# A helical minibinder against the antitoxin HigA

The target was HigA from Capnocytophaga, the antidote protein of a toxin–antitoxin module.

Target sequence: MARKKLTPFIATTPGEVLKDELIERGLTVTELSSFMGIAPSYIDDIINAKNSIDASIALSLEKALEIPAIFWLNLQSQYDLDSRNIKQKQSIEERDLVLCE

Starting binder sequence: MSLKEKEKEIEKEARKRFKRLARFMPKEDQKEFEDIFVEHAIEFVKKVPDLPKEEIDKKWQEFLKDYEYNLNFGYNNLLTAFLIARNILLRLLQ

Here is the predicted structure of the unmutated complex.
Amino acid sequence: MARKKLTPFIATTPGEVLKDELIERGLTVTELSSFMGIAPSYIDDIINAKNSIDASIALSLEKALEIPAIFWLNLQSQYDLDSRNIKQKQSIEERDLVLCE
Amino acid sequence: MSLKEKEKEIEKEARKRFKRLARFMPKEDQKEFEDIFVEHAIEFVKKVPDLPKEEIDKKWQEFLKDYEYNLNFGYNNLLTAFLIARNILLRLLQ
């Protein structure tokens, strides 16, 4: 009942979940990127929400971390939806400000 | 390991990891979100405590599907809580 007042929405990024998982495993970005066969900067960009997790990356994360690819894809899909909703709300507010002096 | 012992371990881990993930939230709301996070992690463990590894992942994916339509902030936190519970259960079985 009291939990209905939890309305402020802040989306947890897939990159933050990945970073937290690496911390718990004591695994560095360099070690993960080496295992996956990709540049460390690509993993850094995912962690910082500059890159998305696509199917290829999700499958590689599954192999490296033994976490199913669908988990990573669900996180990314929900984050993309939440980000789109935030942008639409901001765009409407900006239009309203221009129309109202 | 008993269900109570599993729940205690998962609660400890879920609170620790939630504190790292929740830095964006107002401090006054963080405890309530943390408790909700823990409740969901424990809910999963109660449903799958003694299944084989293959069945745990299957049940985990079914559990995620049941919450798929939740569009509020809690959905990704729910997914993460279920991951923590799943990972601890798999560790305890292996």

The target's site combined an acidic helix (E16, D20, E21, E24), a loop from F9 to T12, and a largely nonpolar stretch around I67, P68, F71 and L75. The binder, a 94-residue miniprotein, faced the acids mainly with helix 1 and the nonpolar stretch with helices 3 and 4.

All structures and binding outcomes here were computed predictions, not measurements. Each design was compared with the parent sequence, the best found up to that point. Residues belong to the binder unless marked as the target's.

## Helix 1 and the adjoining loop

For the binder carrying K16→H and N72→M, predicted association was disfavored relative to the parent sequence. K16 had formed a salt bridge with target E24, which a mostly neutral histidine would struggle to replace, while N72 had no stable partner. The variant could not be placed reliably, so this explanation remained an inference.

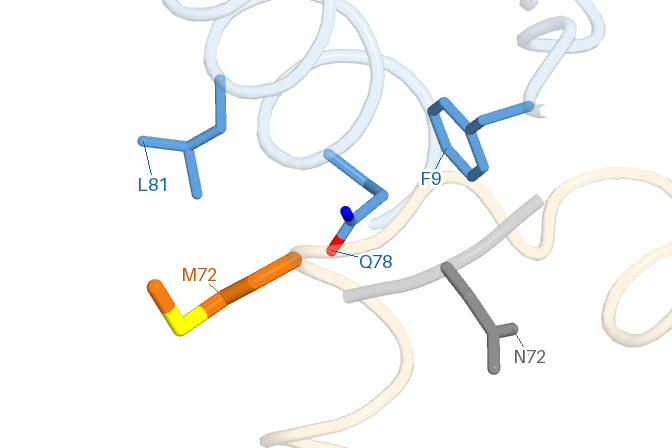
N72→M overlaid on the parent pose near target F9, Q78 and L81, with the old side chain gray, the new one orange and target residues blue. Dashes in these pictures mark polar contacts in a single prediction; the text goes by what most predictions agree on, which may be fewer bonds.

Set against the parent sequence, the E13→Q and R23→K design was superior in modelled binding. The glutamine removed a negative charge beside target E24, plausibly easing repulsion. That may have outweighed the change at 23, where lysine gave up a salt bridge to target E16 and lay near the like-charged target K19. Both swaps were carried forward.

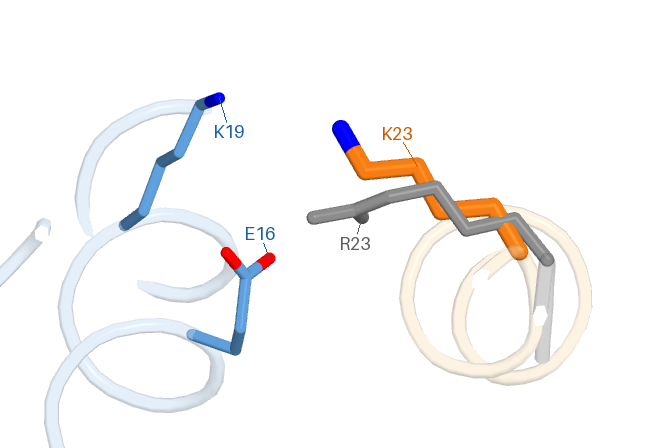
R23→K with target E16 and K19.

The prediction for F24→K with N87→S was enhanced binding. F24 had only grazed target I10 and E16. Lysine suited this mixed surface, laying its aliphatic chain against I10 and pairing its charge with E16. S87 preserved the asparagine's hydrogen bond to target E21, and the repulsion between K23 and target K19 disappeared. This design became the parent sequence.

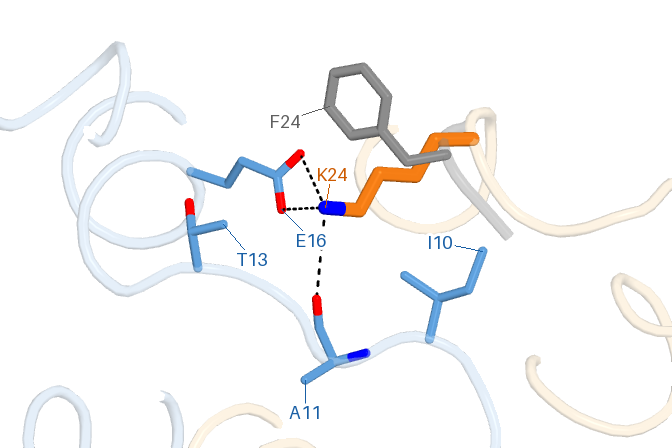
F24→K with target I10, A11, T13 and E16.

## Helix 4 and the target's acidic helix

With L79→Y and I84→R, the target was expected to be held far more weakly. L79 had nestled against target F71, N74 and L75, whereas I84 only brushed target D20. A bulky tyrosine may have overfilled the leucine's space, but no dependable pose emerged to show it.

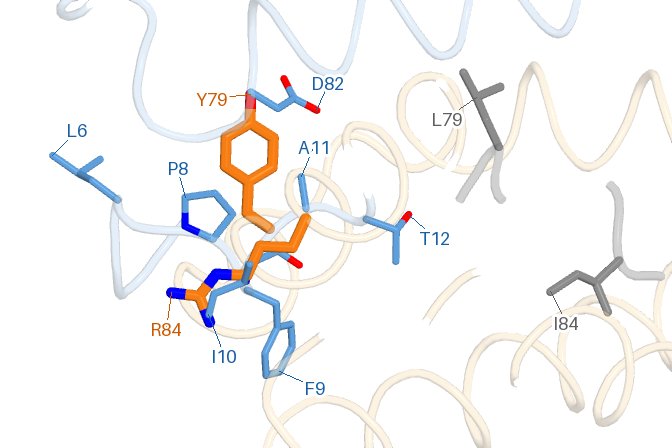
L79→Y and I84→R overlaid on the parent pose, with target F9 to T12 and D82 among the residues drawn.

The R20→V and E32→I design had a much looser predicted grip. R20 had formed salt bridges with target D20 and E24 while resting on target I23. Valine, short and uncharged, reached none of them. Position 32 had no stable contact before or after, making the lost arginine the likelier cause.

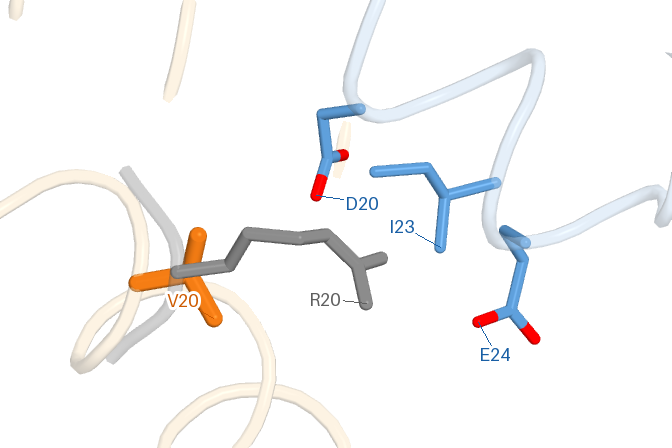
R20→V with target D20, I23 and E24.

For R17→K with P26→I, computed association was strongly disfavored. R17 had paired with target D20 and E21 and lain against target E24. Lysine keeps the charge but lacks the broad guanidinium group that readily spans neighboring carboxylates. However, no reliable pose was obtained, and replacing the proline could also have disturbed the binder's loop.

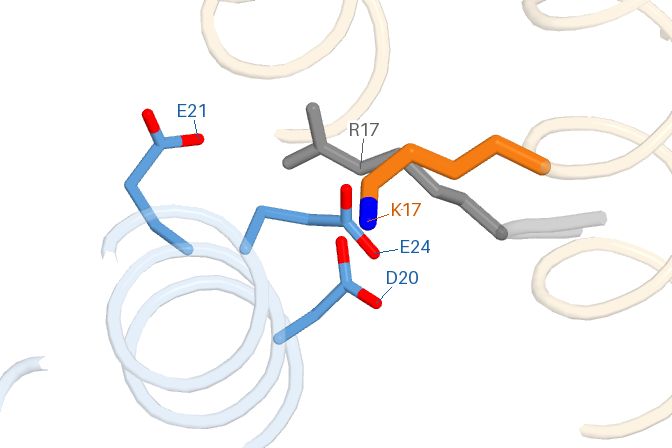
R17→K overlaid on the parent pose, with target D20, E21 and E24.

The L21→F and R91→Y design was indistinguishable from the parent sequence in predicted binding. Phenylalanine extended the leucine's contact with target E16 to T12, V17 and D20, while Y91 lost the arginine's marginal touch on target E24. The broader contact brought no net gain, and neither swap was kept.

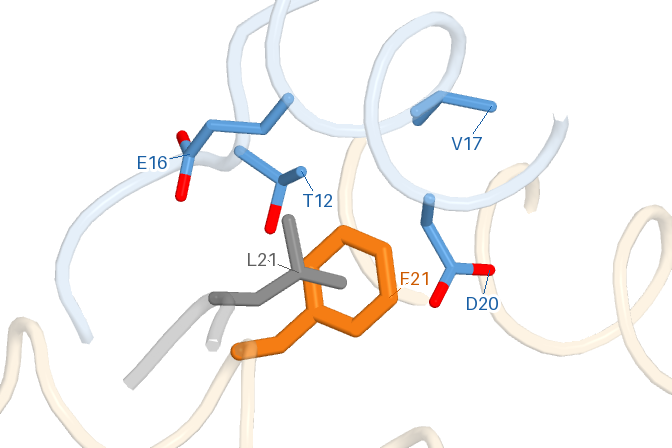
L21→F with target T12, E16, V17 and D20.

## The two ends of helix 4

F33→Y with R86→F was predicted to enhance binding. R86 had hydrogen-bonded to the backbone of target E66. Phenylalanine instead settled against target I67, P68 and F71, a nonpolar patch well suited to an aromatic ring. Y33, at a previously unengaged position, reached target L6 and hydrogen-bonded to the backbone of target T7. Either swap could have supplied the gain, and both entered the parent sequence.

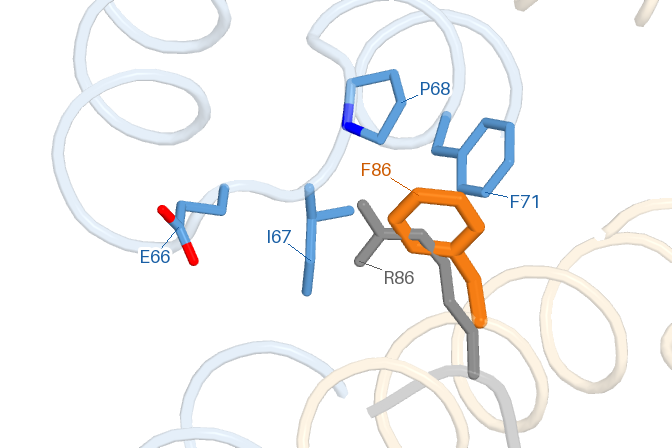
R86→F with target E66, I67, P68 and F71.

With R20→Q and N77→K, the modelled hold on the target was far weaker. N77 had only skimmed target F9, but glutamine could not reproduce the salt bridges of R20 to target D20 and E24. Although the pose was uncertain, the result echoed the valine design and suggested that polarity without charge was insufficient at 20.

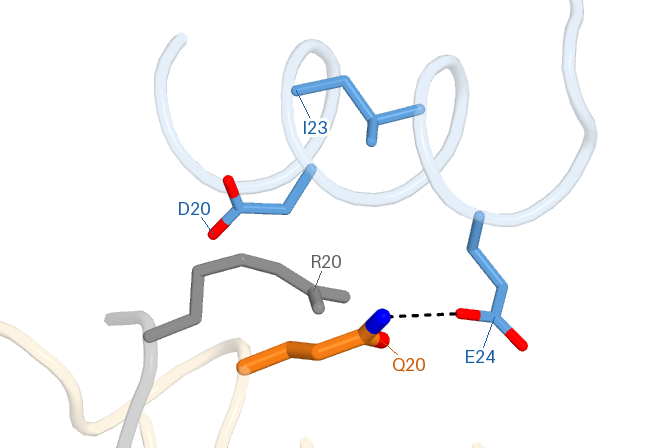
R20→Q overlaid on the parent pose, with target D20, I23 and E24.

The V38→T and Y75→G design gripped more tightly in the prediction. Y75 had leaned on target Q78, whereas G75 hydrogen-bonded through its backbone to target D82, perhaps because removing the ring allowed a closer approach. Position 38 stayed out of contact. Elsewhere, W60 gained a hydrogen bond to target N74 and I56 reached target P68, while Y33 lost its contacts. Both swaps were retained.

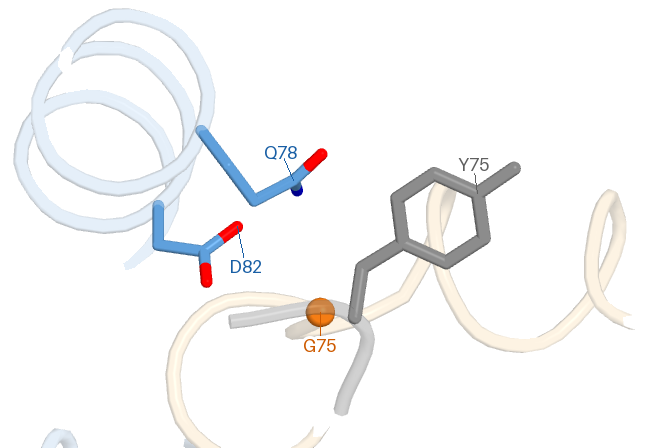
Y75→G with target Q78 and D82.

## Where helices 3 and 4 met the target

For the binder carrying G74→R and L79→S, predicted association was heavily disfavored. G74 had lain at the edge of target D82, but arginine found no lasting partner. Serine kept only target L75 from the leucine's contacts with N74, L75 and Q78. W60 also lost touch with target I70 and N74, suggesting that the surrounding surface had loosened.

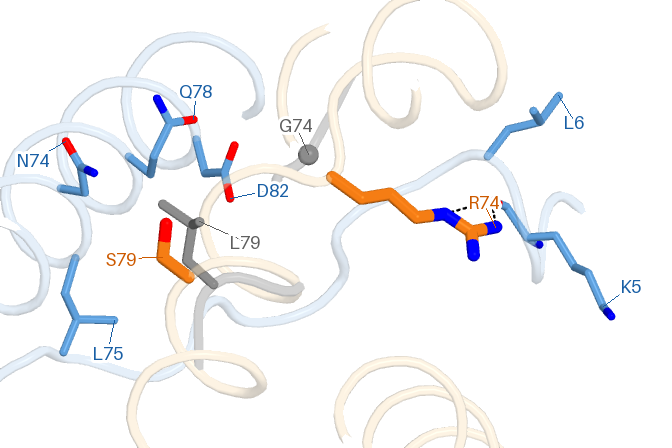
L79→S and G74→R, with target N74, L75, Q78 and D82 among the residues drawn.

The K16→R and G74→R design proved inferior to the parent sequence in computed binding. R16 turned a faint contact with target E24 into a salt bridge, yet R74 again went unpartnered and W60 again lost its hydrogen bond to target N74. The loop may have depended on glycine's conformational freedom.

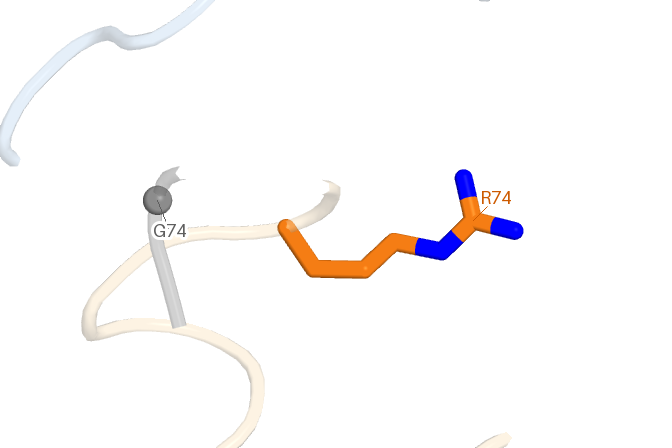
G74→R with the old binder overlaid on the new pose and no target residue close enough to draw.

The prediction for K4→E with L79→S was reduced binding. Position 4 remained out of contact. This time serine hydrogen-bonded to target N74 and touched L75 and Q78, but I56 slipped off target P68, and W60 off target I70 and N74. A small polar group apparently could not replace leucine's bulk. Together with the tyrosine design, this suggested a space fitted to a medium-sized nonpolar side chain.

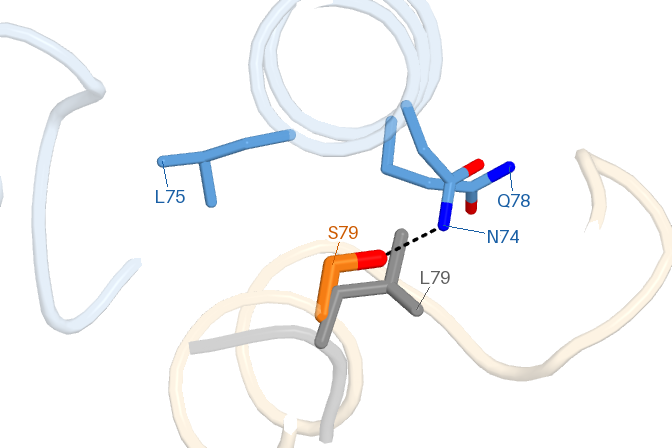
L79→S with target N74, L75 and Q78.

With D57→K and L71→H, the target was predicted to be held more weakly. K57 lost the aspartate's glancing contacts with target P68 and I70, and H71 lost the backbone hydrogen bond from position 71 to target Q78. Since histidine offers the same backbone groups, a local change in geometry seemed likely. I56 and W60 also lost some packing.

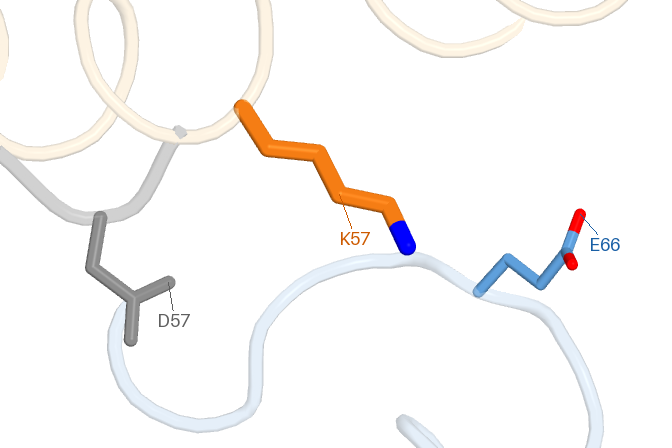
D57→K with the old binder overlaid on the new pose, beside target E66.

The modelled grip of the L71→Y and L90→E design was far looser. The backbone bond to target Q78 vanished again, hinting that leucine helped position this segment. L90 had rested against target E66, where a glutamate would face its own charge, and E90 made no stable contact. The binder also shifted on the target.

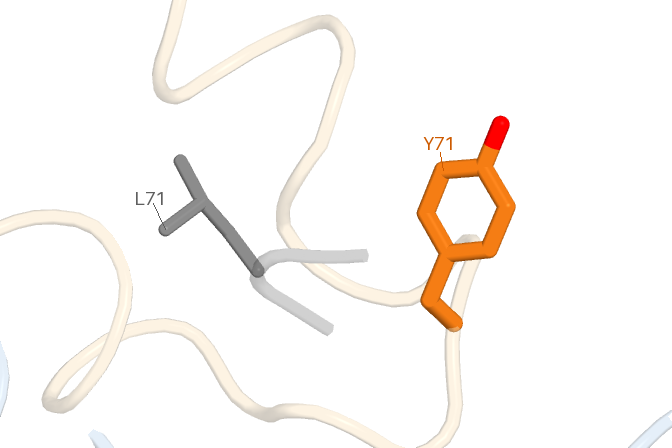
L71→Y with the old binder overlaid on the new pose and no target residue close enough to draw.

For W60→V with F86→K, predicted association was sharply disfavored. Valine kept contact with target F71 but lost the tryptophan's reach to I70 and its hydrogen bond to N74. Lysine only grazed target P68 and F71, which phenylalanine had covered along with I67. The pose moved, consistent with the removal of aromatic cover from the nonpolar patch.

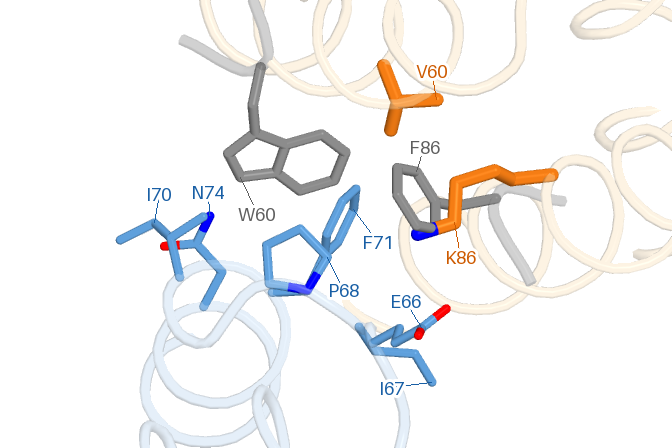
F86→K and W60→V with target E66, I67, P68, I70, F71 and N74.

## The interface as a whole

The best design overall carried E13→Q, R23→K, F24→K, F33→Y, V38→T, Y75→G, R86→F and N87→S. Its predicted binding was far better than that of the starting binder, and its interface was modelled with confidence.

Final binder sequence: MSLKEKEKEIEKQARKRFKRLAKKMPKEDQKEYEDIFTEHAIEFVKKVPDLPKEEIDKKWQEFLKDYEYNLNFGGNNLLTAFLIAFSILLRLLQ

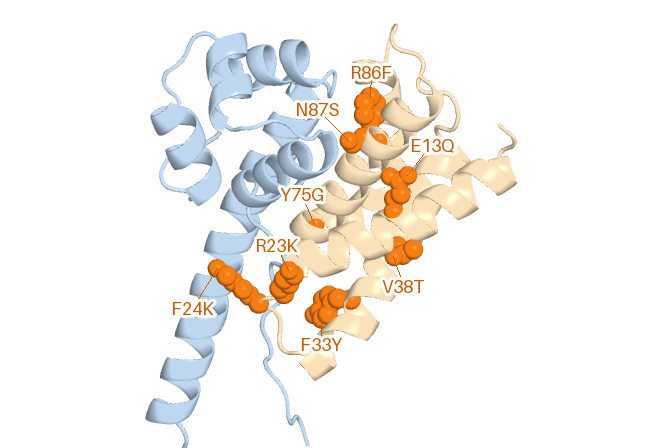
The final complex, with the target pale blue, the binder pale orange and side chains that differ from the start as orange spheres.

Because swaps came in pairs, preferences at single positions remained inferences. Against the target's acidic D20, E21 and E24, the predictions favored arginines at 17 and 20, a neutral residue at 13 and a hydrogen-bonding side chain at 87. Over the target surface from I67 to L75, they favored nonpolar cover from I56, W60, L79, L83 and F86, with L90 against target E66.

Near target Q78 and D82, the favored designs relied on backbone hydrogen bonds, with leucine at 71 and glycines at 74 and 75. N76, N77 and T80 supplied hydrogen bonds to the target's F9–T12 loop.

The predictions argued against replacing R17 or R20, making L79 much larger or smaller, putting a ring at 71 or arginine at 74, shrinking W60, and introducing lysine at 86 or glutamate at 90.